Target, a HicB-like antitoxin domain protein from Desulfovibrionaceae: MKRPYPAILHTDDGTSYGVTIPDLPGCFTSGDTLDQALAAVQEAVEACLFDAGEAPQASPATDVLGMAEAEGGLLAFVEVDLSFLDQNLG

Starting design, a 68-residue minibinder: GPPPPPLNPADPEEYKEAIAKMSPKQLAQQYKMIKSLLAKPSKGSKRFLATLKKDEELQELFKDVLNQ

Computed backbone of the complex, before any changes:
């Protein structure tokens, strides 16, 4: 099952990129390119939710805009594969 | 490993609602970032940019950067 989460893309100089998912505390990635930062997202989510048992609901994007993580970044969404959690529910 | 997840405005109506609530400073940052993505298209940004161009209201909101 895939769920879209609001995400904030940052780039300070166009030569490095960060992706943050504010609804998933501690879930952020970086890379020299956008695709490198995005490629790390799924592993970061699985590590962030390793012991959670469930994933938080996605916040409305308007709530995310009020968060500090959104400052200076691009608001977008990333689809996160949550099937690793659903296997535990049977 | 697996292919990177694409950026997208998962629901154009939700994205437009967020844009409408942005401060002028936040909106300017959205424009700047979108211009940067257009200058260096990638697999991860392609769906996001295509959605901006297909939705009439989003295309109109960002026309100055989408048209270059």
């Amino acid at each position: 099952m895939k769920r879209p989460y609001p995400a904030i893309l940052h780039t300070d100089d166009g030569t490095s990129y960060g992706v943050t998912i504010p609804d998933l505390p501690g879930c952020f990635t970086s890379g020299d390119t956008l695709d490198q930062a995005l490629a790390a997202v799924q592993e970061a989510v699985e590590a962030c939710l390793f012991d959670a048992g469930e994933a938080p609901q996605a916040s409305p994007a308007t709530d995310v805009l009020g968060m500090a993580e959104a400052e200076g970044g691009l608001l977008a969404f990333v689809e996160v594969d949550l099937s690793f959690l659903d296997q535990n529910l049977g | 490993g697996p292919p990177p997840p694409p950026l997208n405005p998962a629901d154009p109506e939700e994205y437009k609602e967020a844009i409408a609530k942005m401060s002028p400073k936040q909106l300017a940052q959205q424009y700047k970032m979108i211009k940067s993505l257009l200058a260096k298209p990638s697999k991860g940004s392609k769906r996001f940019l295509a959605t901006l161009k297909k939705d009439e209201e989003l295309q109109e909101l960002f026309k100055d950067v989408l048209n270059q």

The site spans the target's strands, including L9, Y17 and L74 to V80, helical residues from L34 to Q42 and A61 to L65, and the neighboring loops. The binder meets it with an N-terminal loop and three helices. Every structure and binding outcome here is a prediction, with no experimental measurement behind it.

## Design 1: E14Q, E17Y, Q30R

This combination is predicted to be very harmful. In the starting design, binder E14 and Q30 hydrogen-bond to the backbone of target A61 and L75, while E17 only grazes target T62. The mutant cannot be placed reliably, so its contacts offer no explanation. The starting design remains the current lead.

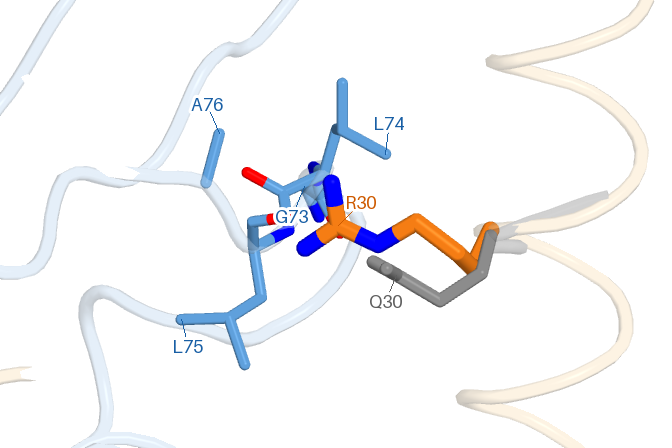
Q30R, overlaid on the earlier pose near target G73 to A76, with the old side chain gray, the new one orange and the target blue. In every panel, a dashed line is a polar contact in that particular model; only those that persist from model to model count as bonds in the text.

## Design 2: P9I

P9I is expected to enhance affinity and becomes the current lead. Both residues only brush target F77, so direct contact does not explain the gain. Binder N8 now leans on F77, while E14 leaves it and I34 leaves target L74. Removing proline may let the loop settle differently.

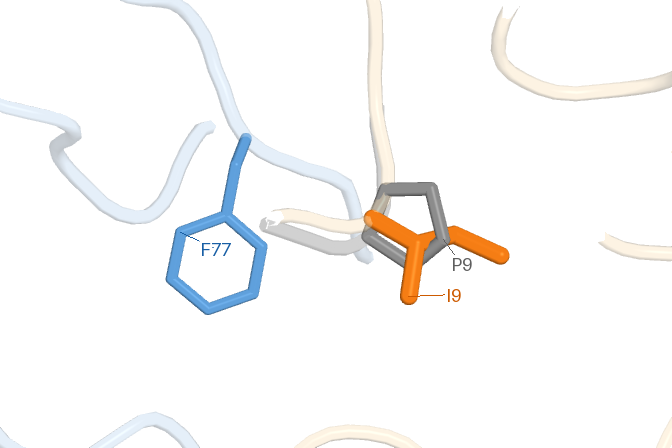
P9I beside target F77.

## Design 3: E14F, G44W

Predicted affinity is far lower with this pair. Binder F14 touches target A61 and L75 but cannot make glutamate's hydrogen bond to the A61 backbone. W44 reaches target L34 and L74, losing glycine's backbone bond to target D35. Several N-terminal loop contacts also disappear, suggesting that the added bulk displaces the binder.

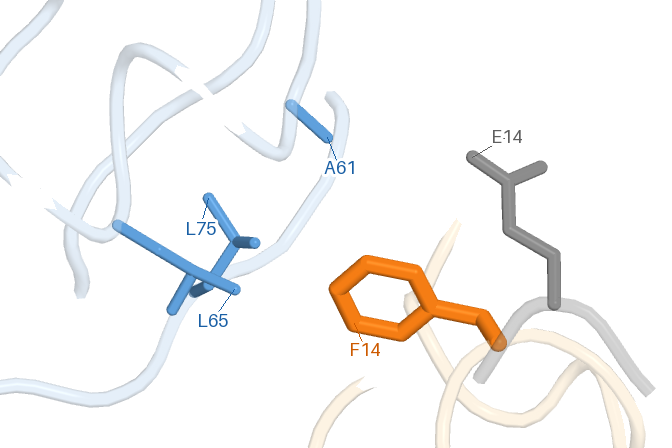
E14F near target A61, L65 and L75, with the old binder overlaid on the new pose.

## Design 4: G44K

G44K alone is predicted to be harmful. The lysine lies against target D35 and L38, but binder positions 43 and 44 both lose their backbone bonds to D35. Glycine probably lets the start of helix 3 approach this aspartate closely, which would also fit the loss with tryptophan.

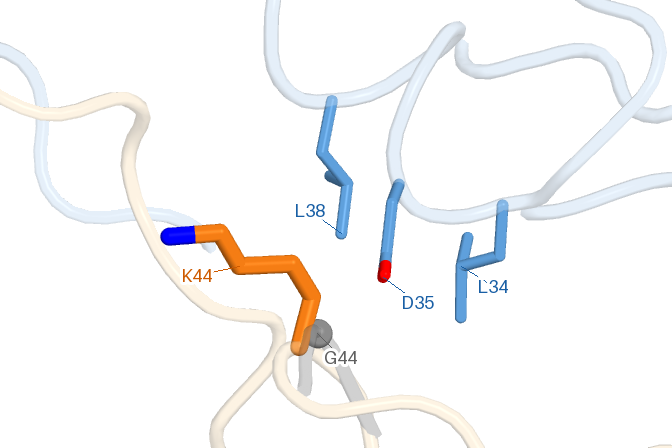
G44K near target L34, D35 and L38.

## Design 5: I9Y, L37F, K40L

These mutations are expected to reduce affinity sharply. Binder Y9 rests on target F77, but N8 loses its contact there. F37 shifts from target L9 to L34, and binder M33 also leaves L9. L40 gives up lysine's bond to the target G14 backbone and finds no lasting partner. Any of these changes could contribute.

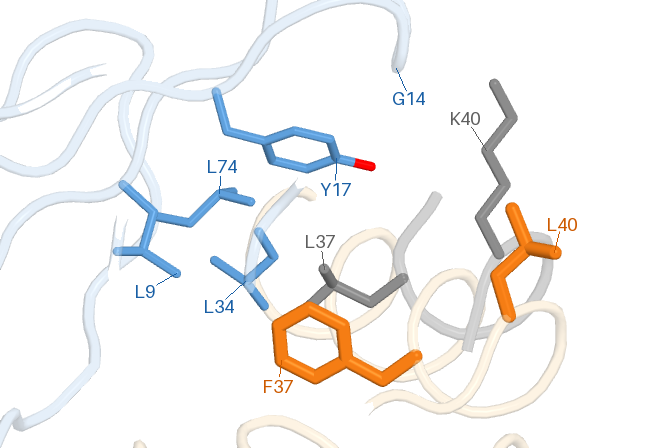
L37F and K40L among target L9, G14, Y17, L34 and L74.

## Design 6: N8Y

With N8Y, predicted affinity is higher, and this design becomes the current lead. Binder position 8 keeps its backbone pairing with target F77, while its contact now extends from F77 to V78 and E79. The broad ring plausibly covers more of this strand than asparagine can.

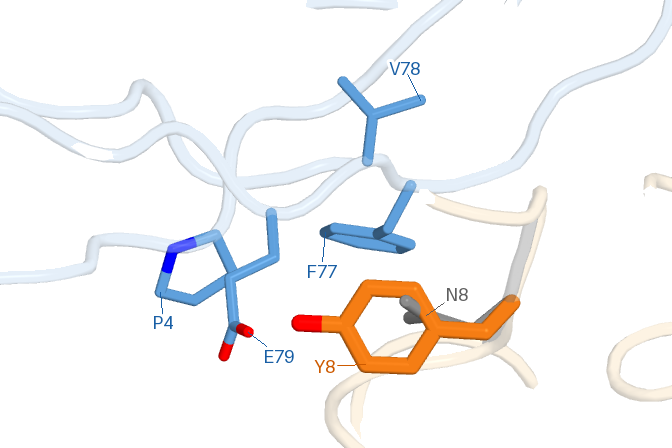
N8Y with target P4, F77, V78 and E79.

## Design 7: Q29D, K32R, S36D

This set in helix 2 is predicted to be helpful and is carried forward. Binder D29 still touches target G72 but loses glutamine's bond to its backbone and the contact with G73. R32 now bonds to the G72 backbone, and D36 touches and hydrogen-bonds to target Y17. Engaging these formerly idle positions may outweigh the loss, though no mutation is tested alone.

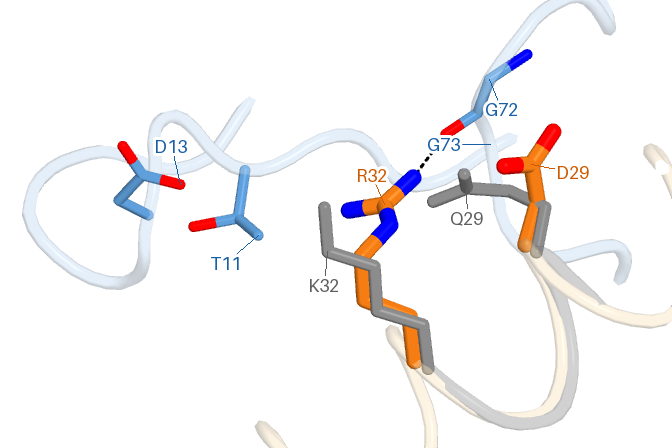
Q29D and K32R near target T11, D13, G72 and G73.

## Design 8: K43A

K43A is predicted to be harmless, but offers no gain and is not kept. Binder position 43 bonds to target D35 through its backbone, which alanine does equally well. The positive charge appears dispensable.

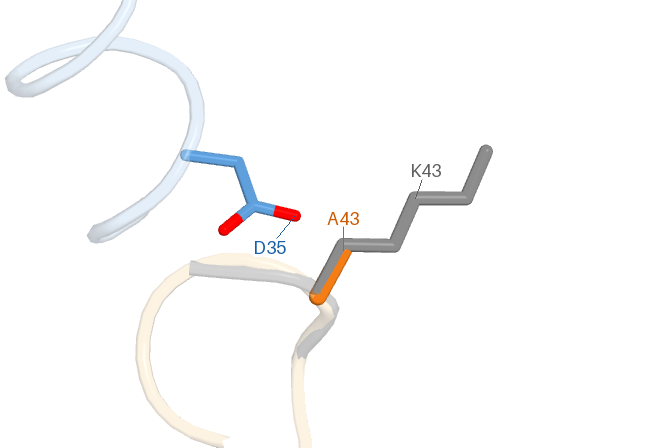
K43A beside target D35.

## Design 9: Y8H

Y8H is expected to reduce affinity. Histidine keeps the backbone pairing and the contacts with target F77 to E79, and even adds a hydrogen bond to E79, while binder A10 loses target P4. The smaller, more polar ring may cover the strand less effectively.

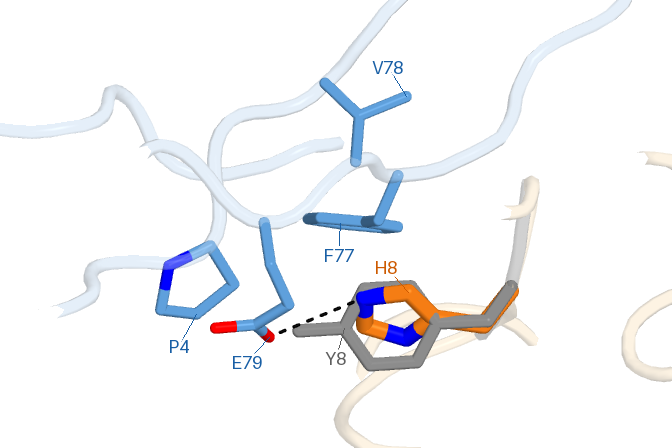
Y8H with target P4, F77, V78 and E79.

## Design 10: P4V, Y15F

Predicted affinity is essentially unchanged, and the current lead stands. Binder V4 keeps target L38 and trades A39 for D35. F15 still rests on target L75 but lacks the hydroxyl that bonded to its backbone. That bond seems nonessential, unless the other mutation compensates.

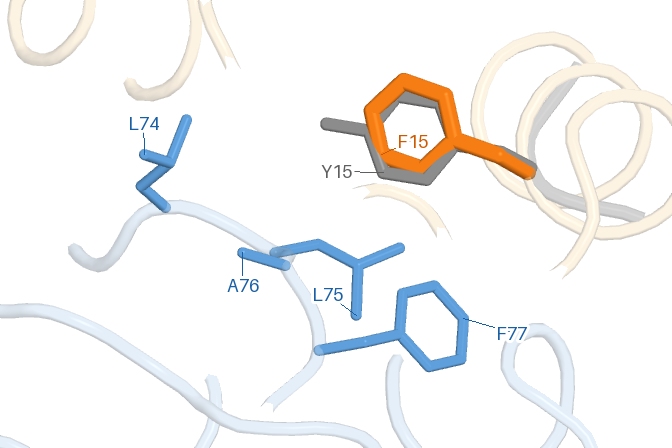
Y15F along target L74 to F77.

## Design 11: Y8R

Arginine at binder position 8 is predicted to be harmful. It keeps the backbone pairing and forms a salt bridge with target E79, but loses side-chain contact with F77 and V78. Binder S42 also loses its bond to target D35. As with histidine, a polar link to E79 seems a poor substitute for tyrosine's ring.

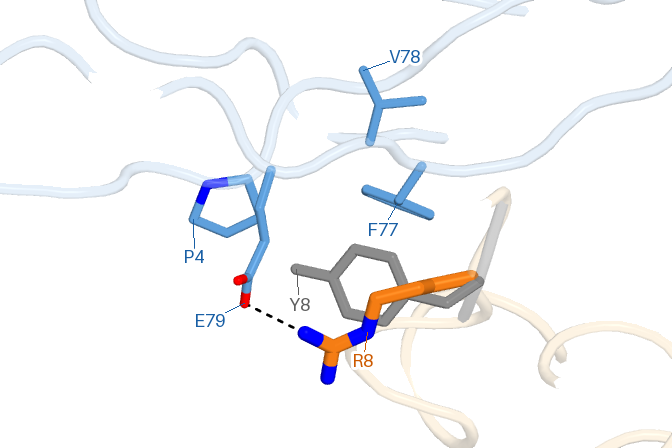
Y8R with target P4, F77, V78 and E79.

## Design 12: P5M, M33L

Together these are expected to enhance affinity, giving a new current lead. Binder P5 touched only target V41. M5 also reaches Q42, V78 and E79 and forms a backbone bond with target L38, plausibly using the amide hydrogen that proline lacks. L33 keeps target L74 and gains G73, but leaves L9 to T11. Position 5 looks the likelier source of the gain, although it is not isolated.

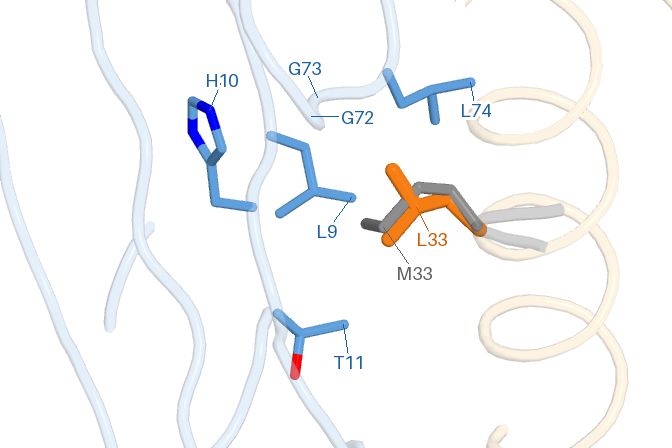
M33L near target L9 to T11 and G72 to L74.

## Design 13: K40Y

K40Y is predicted to be harmless and is not adopted. Binder Y40 rests against target G14 instead of bonding to its backbone. New contacts from binder D36 to target T11 and binder S42 to target L34 may offset the lost bond.

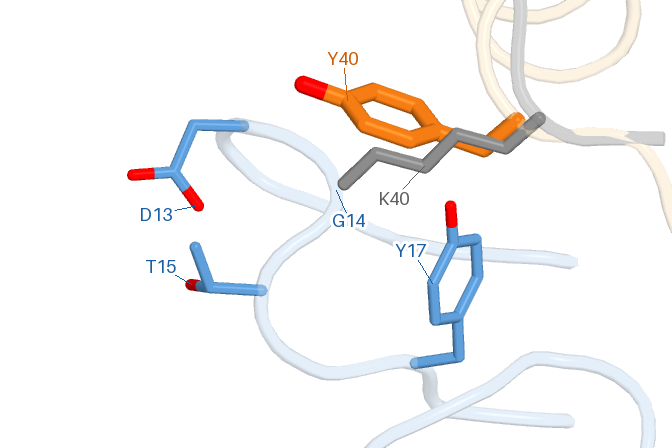
K40Y near target D13, G14, T15 and Y17.

## Design 14: Q30I, K40T, F48L

Here predicted affinity is much lower. Binder I30 still touches target L74 but cannot make glutamine's bonds to the G73 and L75 backbone. T40 loses the target G14 bond, and L48 keeps target A76 but no longer reaches L74. Since K40Y tolerates losing the G14 bond, positions 30 and 48 are the stronger suspects.

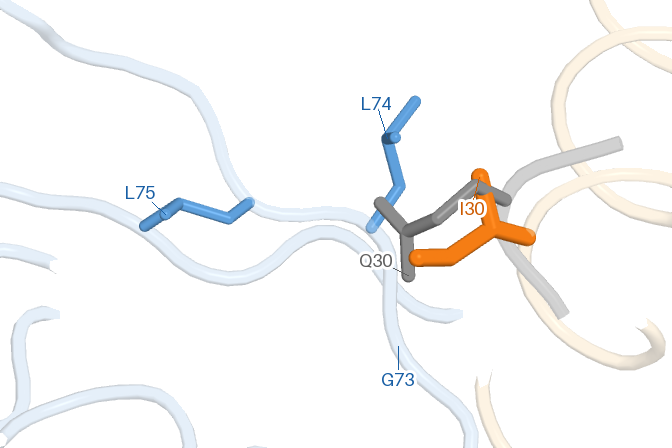
Q30I beside target G73, L74 and L75.

## Design 15: P6S, R32A

This pair is expected to leave affinity about the same and is not kept. Binder position 6 only skims the target with either residue. A32 loses arginine's bonds to the target T11 and G72 backbone, so these seem dispensable, though new contacts from binder M5 and L33 may compensate.

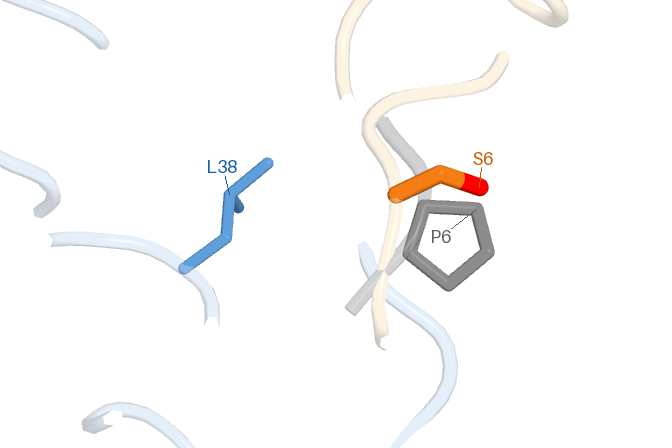
P6S near target L38.

## Design 16: P4V, M5I, S45L

These mutations are predicted to be harmful. Binder V4 keeps proline's contacts, and L45 sits more firmly against target L34 than serine did. I5 retains target V41 and Q42 but loses V78, E79 and the L38 backbone bond, while binder R32 loses its bonds too. P4V was tolerated in Design 10, so the shorter, branched isoleucine is a plausible cause, though S45L cannot be excluded.

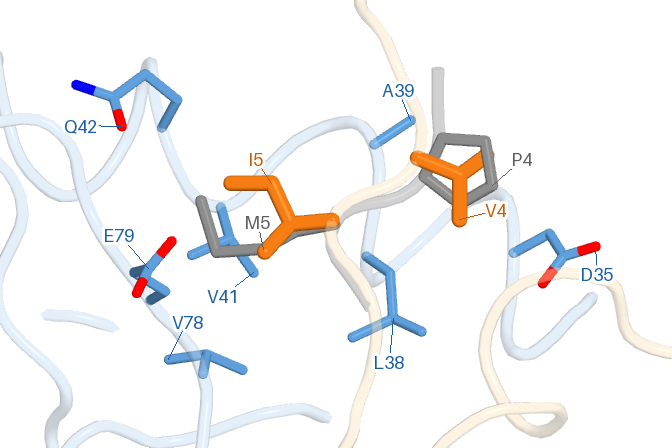
M5I and P4V among target D35, L38, A39, V41, Q42, V78 and E79.

## What the target wants

The best overall is Design 12, which carries P5M, N8Y, P9I, Q29D, K32R, M33L and S36D. It has a confidently modelled interface and far higher predicted affinity than the starting design.

Final sequence: GPPPMPLYIADPEEYKEAIAKMSPKQLADQYRLIKDLLAKPSKGSKRFLATLKKDEELQELFKDVLNQ

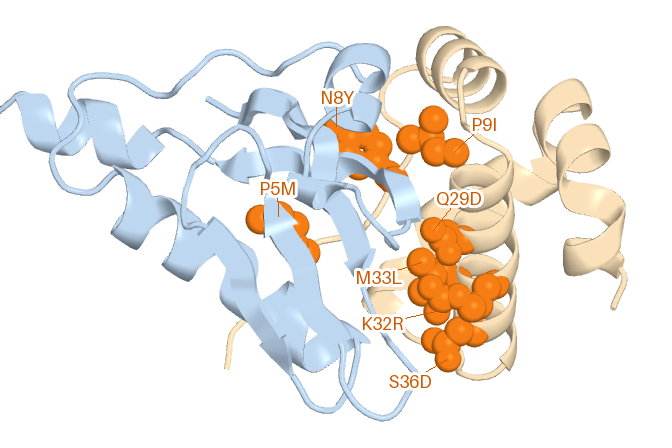
The final complex, with the target pale blue, the binder pale orange and side chains that differ from the start as orange spheres.

The predictions favor a binder loop that pairs with the target backbone at L38 and F77, with a long, flexible hydrophobic residue at position 5, tyrosine at 8 and isoleucine rather than proline at 9. Nonpolar side chains at binder 7, 15, 22, 33, 34, 37 and 48 cover target L9, L34, L38, L65 and L74 to F77.

They also favor keeping binder E14 and Q30 for bonds to the target backbone, and D36 facing target Y17, though these are changed only in combinations. Glycine is preferred at binder 44, beside target D35, while positions 4, 6, 32, 40 and 43 appear more tolerant. The changes to avoid are bulk at 44, trading tyrosine 8 for a polar link to target E79, and combinations that replace hydrogen-bonding side chains at 14 or 30 with hydrophobic ones.